The target is a RelE/ParE family toxin from a type II toxin-antitoxin system of Campylobacterales, and the binder is a nanobody.

Target sequence: MHKILYSNQAYTDLEEAISYISKESSRNAFEYLSRYENKIELLKLNPNMGNDCKNKNIKKSCKILVHESHIIVYKVIKSKKEIFIIRIFHASVNYKNKL

Starting nanobody: EVQLVESGGGVVQPGRSLRLSCAASGFTISDYGMHWVRQAPGKGLEWIGNIFSSGLTLYNPSLKSLVTISRDDSTNTLYLQMNSLRAEDTAIYYCARKVPSNPGDTKDYWGKGTLVTVSS

Predicted structure:
Amino acid sequence: MHKILYSNQAYTDLEEAISYISKESSRNAFEYLSRYENKIELLKLNPNMGNDCKNKNIKKSCKILVHESHIIVYKVIKSKKEIFIIRIFHASVNYKNKL
Amino acid sequence: EVQLVESGGGVVQPGRSLRLSCAASGFTISDYGMHWVRQAPGKGLEWIGNIFSSGLTLYNPSLKSLVTISRDDSTNTLYLQMNSLRAEDTAIYYCARKVPSNPGDTKDYWGKGTLVTVSS
């Protein structure tokens, strides 16, 4: 099973996403995190489930996984059995310019 | 049997600090995402923060400067440190396990809560 690591920016991205949701509803933030954690468990079992970034015309070695209103950009490090979460963008953001 | 038991609540003066404990049994605490939530009298649930199985923590931004979540894997215990307590922090505080690590385990587990009363 792959280990999940977060970049500093991805941690901040996730914190900001949760902050935005919790302003409307603390319960919604709590439930979103539960569903996010379930998605991450699925990703550990199937590291390649995301779309290749090359299929999105992004010239970086990465994968993109959609989760609800957010886009998870990650990289699989097969030699270490690691999944490195690079960024988490809201789906309305033009994230390709930020990679 | 999965059980979560909160402790450390009580009556405290405003401005003081308090550490709550959540003793877990029936599972390994570091295998799951663990959460603290609270409910003030007559109000809905307010999410305080979580610690992922990885050890990464997230907090409700309105509380971020006032709280710290930690866990001790050797005692299978989750902690909530609260500082600069105010009357509005009076609530029942719960710990919860939300994220199943095993396929097919979809149950959420909650403690019975511990009451914190902030009063002069």
């Amino acid at each position: 099973m792959h280990k999940i690591l977060y970049s500093n920016q991805a941690y901040t991205d996730l914190e900001e996403a949760i902050s935005y949701i919790s302003k409307e509803s603390s319960r919604n933030a709590f439930e979103y995190l539960s569903r996010y954690e379930n998605k991450i468990e699925l990703l550990k079992l199937n590291p390649n489930m995301g779309n290749d970034c090359k299929n999105k015309n992004i010239k970086k070695s990465c994968k993109i996984l959609v989760h609800e209103s957010h886009i998870i950009v990650y990289k699989v490090i097969k030699s270490k059995k690691e999944i490195f979460i690079i960024r988490i963008f809201h789906a309305s953001v033009n994230y390709k310019n930020k990679l | 049997e999965v059980q979560l038991v909160e402790s450390g609540g009580g009556v405290v003066q405003p401005g003081r600090s308090l550490r709550l404990s959540c003793a877990a049994s029936g599972f390994t605490i570091s295998d799951y995402g663990m959460h603290w939530v609270r409910q003030a009298p007559g109000k809905g649930l307010e999410w305080i923060g979580n610690i992922f199985s990885s050890g990464l923590t997230l907090y409700n931004p309105s509380l971020k400067s006032l709280v710290t979540i930690s866990r001790d894997d050797s005692t299978n215990t989750l902690y909530l440190q609260m500082n600069s307590l105010r009357a509005e922090d009076t609530a029942i505080y719960y710990c919860a396990r939300k994220v199943p690590s095993n396929p097919g385990d979809t149950k959420d587990y909650w403690g019975k809560g511990t009451l914190v009363t902030v009063s002069s």

The site is mostly helical, running from target Tyr11 to Lys44, with Ile4 and Tyr6 on a strand. Numbering is sequential along each chain, not an antibody scheme. All structures and outcomes here come from computer prediction, not from experiment.

Each candidate is compared with its parent, the best design so far. Substitutions are always in the binder, and the residues they contact are the target's.

## Candidate 1

Problem: In CDR3, neither Thr106 nor Asp108 makes lasting contact with the target. What do T106P and D108F do?

Solution: They are predicted to boost binding, and this becomes the parent. Both new residues rest against target Ser34, Phe108 also meets Phe30, and the nearby CDR3 backbone gains hydrogen bonds to Asn38. Aromatic packing probably helps, though the two substitutions are not separated.

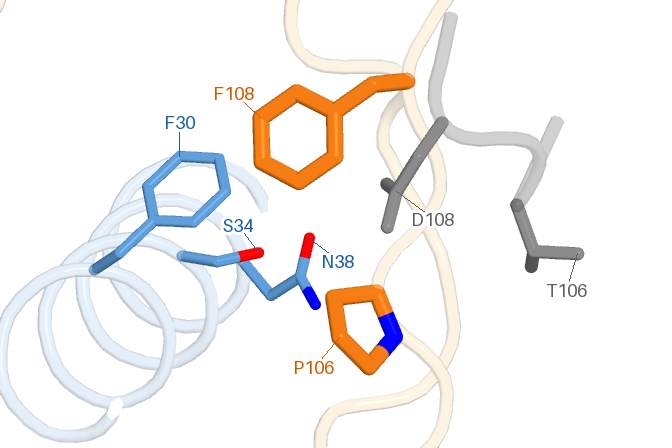
D108F and T106P beside target Phe30, Ser34 and Asn38, with old side chains gray, new ones orange and target residues blue. Each close-up shows one of several predicted models, with close polar atoms joined by dashes; the text goes by what most predictions agree on, which may be fewer bonds.

## Candidate 2

Problem: Leu56 in CDR2 lies against target Tyr6 and Tyr11, and Phe108 against Phe30 and Ser34. How do L56I and F108D fare?

Solution: The pair is predicted to diminish binding. Ile56 keeps both tyrosines, but Asp108 loses hold of the target, so the missing ring is the likelier cause.

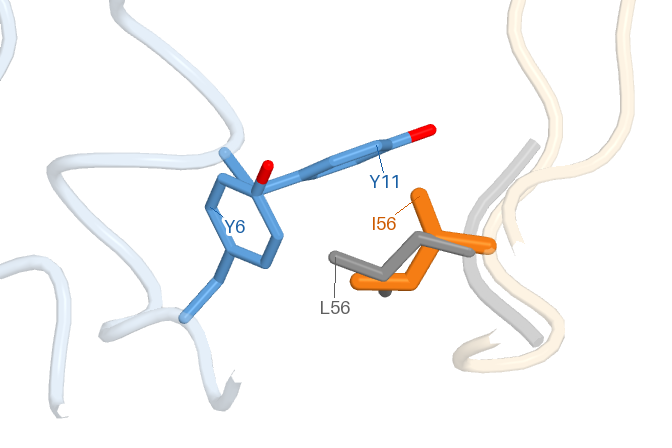
L56I beside target Tyr6 and Tyr11.

## Candidate 3

Problem: Asn50 in CDR2 touches target Leu33, while Pro103 in CDR3 grazes Arg35 and Asn38. What follows from N50F and P103Q?

Solution: Predicted binding is about unchanged, and the parent stays. Phe50 contacts Leu33 and Glu37, and Gln103 has no stable partner. Binder Phe52 trades Leu33 and Tyr36 for Tyr6, so gains and losses may cancel.

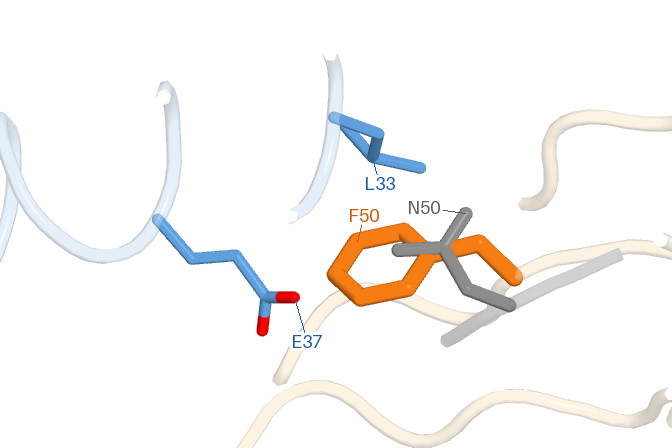
N50F beside target Leu33 and Glu37.

## Candidate 4

Problem: Asn50 sits against target Leu33, and Leu56 against Tyr6 and Tyr11. What about N50R with L56Y?

Solution: Binding is expected to stay level, so neither is kept. Arg50 forms a salt bridge with Glu37, and Tyr56 hydrogen-bonds to Glu15 but leaves Tyr6. The new polar pairings may only repay the cost of shedding water and losing other contacts.

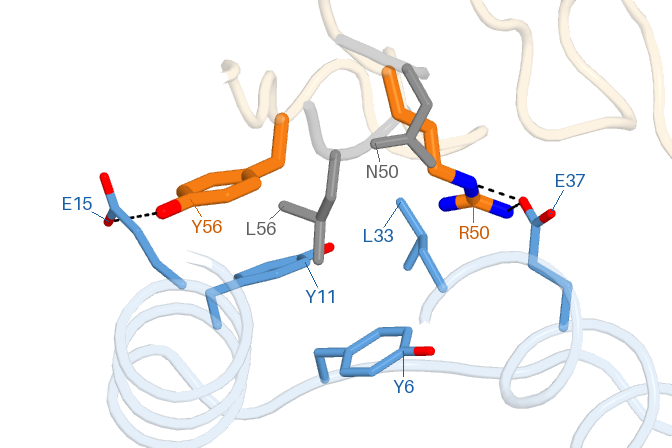
L56Y and N50R with target Tyr6, Tyr11, Glu15, Leu33 and Glu37.

## Candidate 5

Problem: In CDR3, Lys98 lies along target Ser34 and Glu37, and both it and Ser101 hydrogen-bond to Asn38. What do K98N and S101T do?

Solution: They leave predicted binding much the same and are set aside. Asn98 hydrogen-bonds to Ser34 and Asn38. Thr101 also bonds to Asn38, but the backbone bonds from positions 101 and 102 disappear, perhaps offsetting any gain.

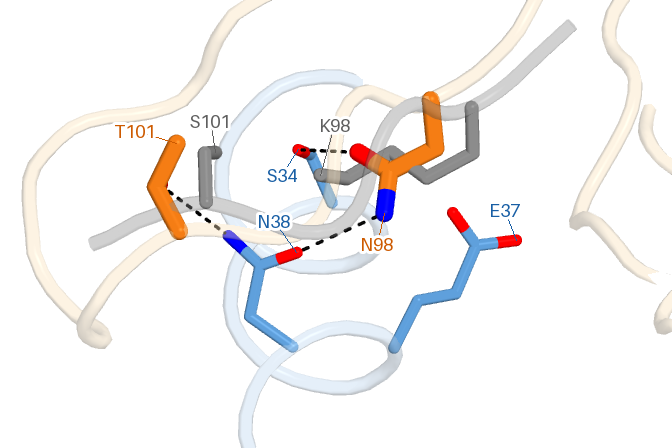
K98N and S101T near target Ser34, Glu37 and Asn38.

## Candidate 6

Problem: Leu56 contacts target Tyr6 and Tyr11, and Phe108 covers Phe30 and Ser34. How does L56I fare with F108E?

Solution: This is predicted to diminish binding greatly. Ile56 again keeps its partners, while Glu108 forms a salt bridge with Arg27. That charge pair apparently cannot replace the packing on Phe30.

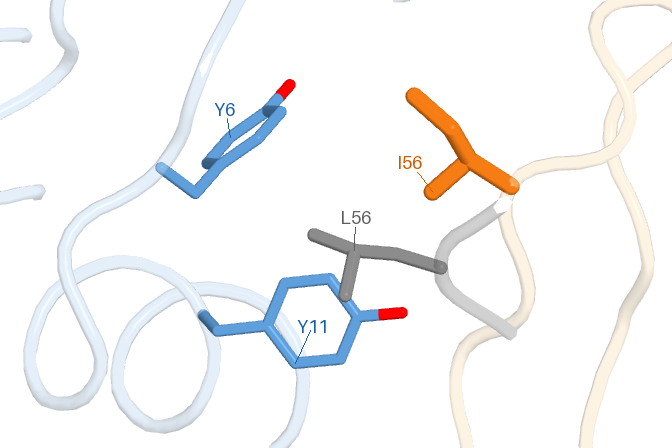
L56I with target Tyr6 and Tyr11.

## Candidate 7

Problem: His35 in CDR1 touches target Phe30 and Leu33 and hydrogen-bonds to Glu37, while Val99 in CDR3 brushes Asn38. What comes of H35R and V99S?

Solution: Predicted binding is sharply diminished. The nanobody cannot be placed reliably, so its new contacts are unknown. Arginine may be too long for the histidine's space, though V99S could contribute.

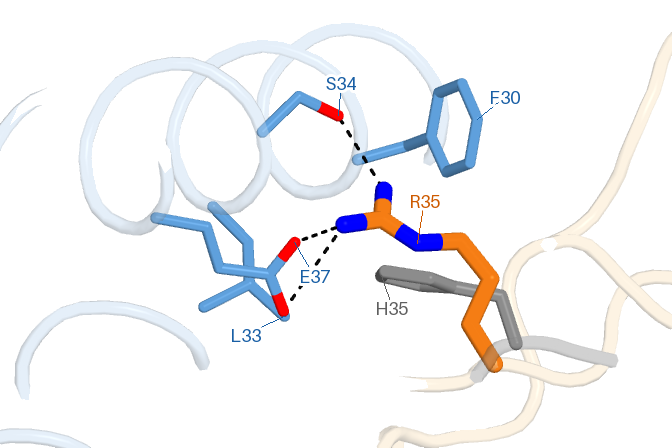
H35R among target Phe30, Leu33, Ser34 and Glu37.

## Candidate 8

Problem: Leu56 meets target Tyr6 and Tyr11, and Lys98 meets Ser34, Glu37 and Asn38. What is the effect of L56Q and K98Q?

Solution: Together they are predicted to diminish binding. Gln98 still reaches all three partners, but Gln56 loses Tyr6. A polar side chain may suit the two aromatic rings less well.

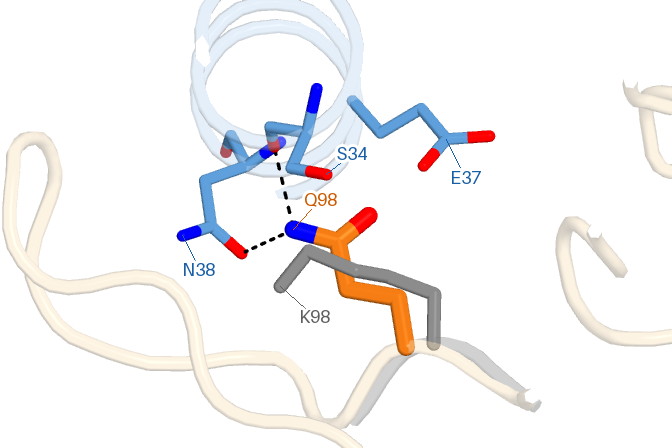
K98Q near target Ser34, Glu37 and Asn38.

## Candidate 9

Problem: Asn102 in CDR3 bonds to target Asn38 through its backbone, and Phe108 rests on Phe30 and Ser34. What do N102H and F108M change?

Solution: The prediction is diminished binding. His102 preserves the backbone bond, whereas Met108 retains only Phe30. A flexible chain probably covers this patch less well than a flat ring.

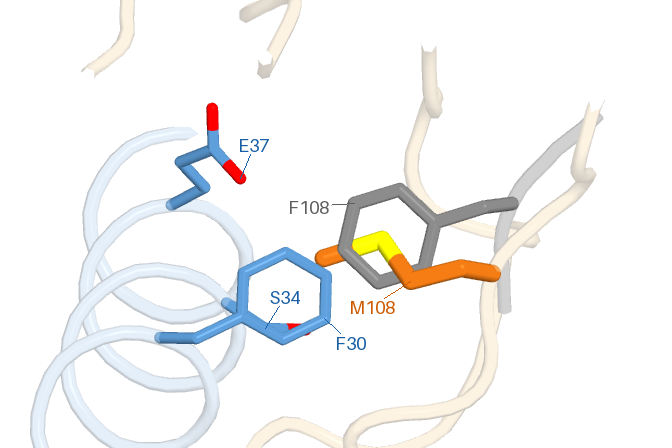
F108M beside target Phe30, Ser34 and Glu37.

## Candidate 10

Problem: Leu56 touches target Tyr6 and Tyr11, and Lys98 touches Ser34, Glu37 and Asn38. What happens when L56I joins K98N?

Solution: The combination is predicted to boost binding and becomes the parent. Ile56 holds both tyrosines, and Asn98 hydrogen-bonds to Ser34, Glu37 and Asn38. A short amide seems to suit this polar patch. Since K98N brought no gain alongside S101T, its companion substitution appears to matter.

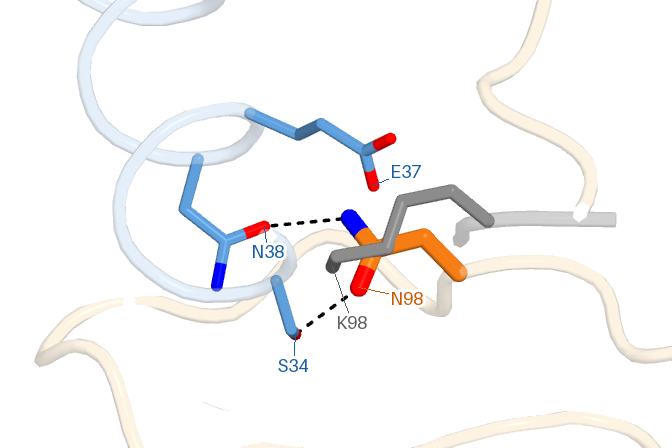
K98N near target Ser34, Glu37 and Asn38.

## Candidate 11

Problem: Asn98 bonds to target Ser34, Glu37 and Asn38, and Pro106 lies against Glu31, Ser34 and Arg35. How do N98E and P106T fare?

Solution: They are predicted to diminish binding severely. Glu98 loses the hydrogen bonds and puts a negative charge beside Glu37, while Thr106 only skims Glu31. Charge repulsion is the likely main cost.

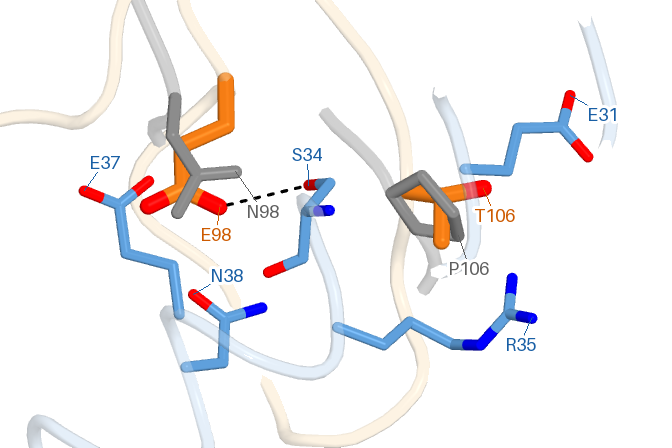
N98E and P106T with target Glu31, Ser34, Arg35, Glu37 and Asn38.

## Candidate 12

Problem: Ile29 in CDR1 has no regular partner, and Pro106 contacts target Glu31, Ser34 and Arg35. What about I29F with P106T?

Solution: A boost in binding is predicted, making this the parent. Thr106 rests on Glu31 and Ser34, binder Pro100 reaches Glu41, and positions 101 and 102 regain backbone bonds to Asn38. CDR3 may settle better, but Phe29 stays off the target, so contacts do not explain its role. Threonine's acceptance here points to Glu98 as the previous candidate's trouble.

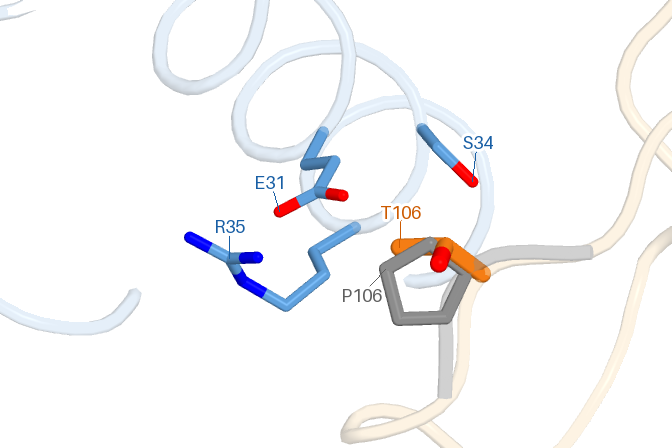
P106T beside target Glu31, Ser34 and Arg35.

## Candidate 13

Problem: Ser54 in CDR2 grazes target Ile4 and Tyr6, while Asn98 now hydrogen-bonds to Ser34 and Asn38. What do S54Y and N98K do?

Solution: They are predicted to diminish binding. Tyr54 packs against both strand residues and bonds to Tyr6, but Lys98 makes contact without hydrogen bonds. Losses around CDR3 probably outweigh the added packing.

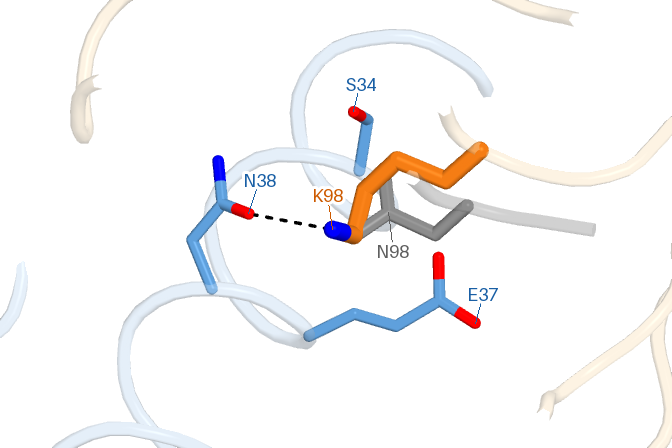
N98K near target Ser34, Glu37 and Asn38.

## Candidate 14

Problem: Ile56 sits on target Tyr6 and Tyr11, and Phe108 on Phe30 and Ser34. What follows from I56M and F108Y?

Solution: Binding is predicted to diminish. Both positions keep their partners, and Tyr108 adds hydrogen bonds to the target backbone, so these contacts do not explain the result. Losses elsewhere, including a bond from binder Thr57 to Tyr11, may contribute.

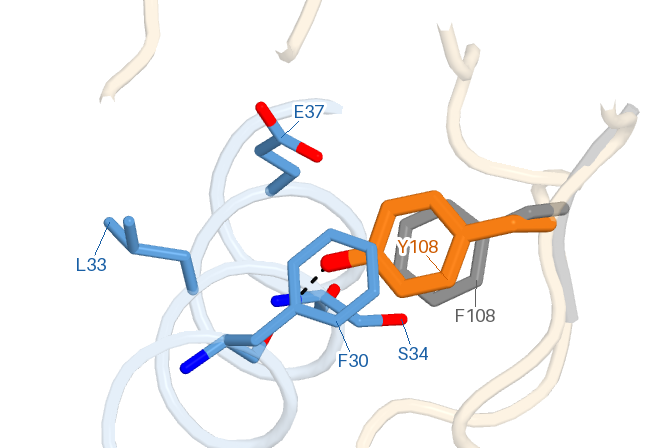
F108Y among target Phe30, Leu33, Ser34 and Glu37.

## Candidate 15

Problem: The Ser101 backbone bonds to target Asn38, and Phe108 contacts Phe30 and Ser34. How do S101Y and F108I fare?

Solution: This pair is predicted to diminish binding. The nanobody shifts, with Tyr101 against Arg35 and Asn38 and Ile108 against Arg27 and Phe30. Binder His35 loses Leu33 and Glu37, suggesting that one or both new shapes disturb the wider fit.

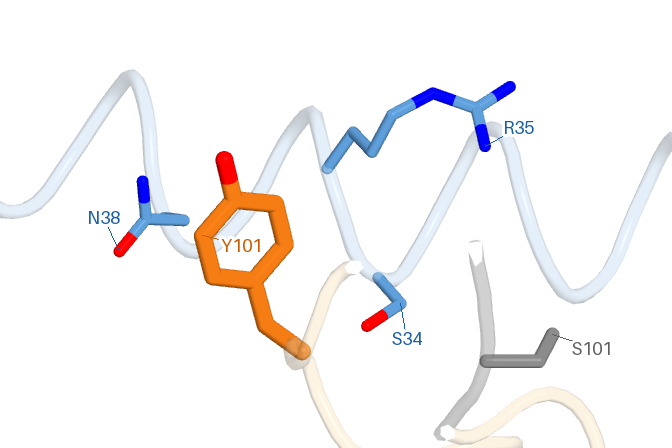
S101Y near target Ser34, Arg35 and Asn38, with the parent laid onto the new pose.

## Candidate 16

Problem: Asp31 in CDR1 brushes target Lys44, while Leu58 in CDR2 nestles among Tyr11, Leu14, Glu15 and Leu33. What comes of D31S and L58D?

Solution: Predicted binding is greatly diminished, and no dependable placement emerges. Putting a carboxylate in a largely hydrophobic patch beside Glu15 is the likelier cause, though it is not tested alone.

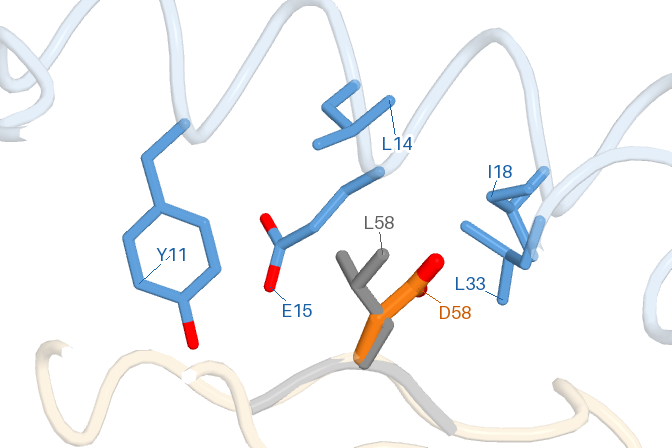
L58D laid onto the parent's pose, among target Tyr11, Leu14, Glu15, Ile18 and Leu33.

## Candidate 17

Problem: Asp31 just reaches target Lys44, and Phe108 covers Phe30 and Ser34. What do D31H and F108T do?

Solution: They are predicted to diminish binding steeply. His31 has no stable partner, Thr108 keeps only Phe30, and the nanobody shifts, drawing binder His35 off Leu33 and Glu37. Threonine is probably too small to replace the ring.

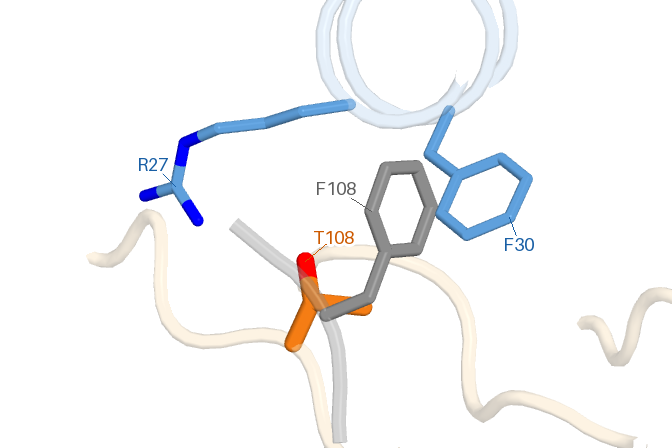
F108T near target Arg27 and Phe30, with the parent laid onto the new pose.

## What the target wants

Candidate 12 is the best design, carrying I29F, L56I, K98N and D108F, with position 106 back to threonine. Together these are predicted to boost binding greatly over the start, with a confidently modelled interface.

Final nanobody: EVQLVESGGGVVQPGRSLRLSCAASGFTFSDYGMHWVRQAPGKGLEWIGNIFSSGITLYNPSLKSLVTISRDDSTNTLYLQMNSLRAEDTAIYYCARNVPSNPGDTKFYWGKGTLVTVSS

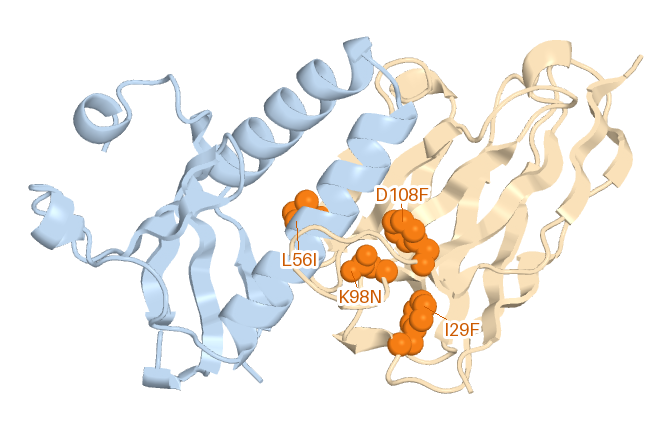
The final complex, with the target pale blue, the binder pale orange and side chains that differ from the start as orange spheres.

The predictions favor hydrophobic cover for target Phe30, supplied by binder Phe108, His35 and the framework residues Val37, Trp47 and Trp110. Every candidate that replaces Phe108 fares worse, although each also carries a second substitution. In CDR2 they favor nonpolar Phe52, Ile56 and Leu58 against the patch around target Tyr6, Tyr11 and Leu14. Near target Ser34, Glu37 and Asn38, they favor a short neutral amide at binder position 98, supported by CDR3 backbone hydrogen bonds.

They argue against acidic side chains at binder positions 58, 98 and 108, and probably against arginine at 35. An added salt bridge or hydrogen bond is not expected to help reliably when it costs existing packing.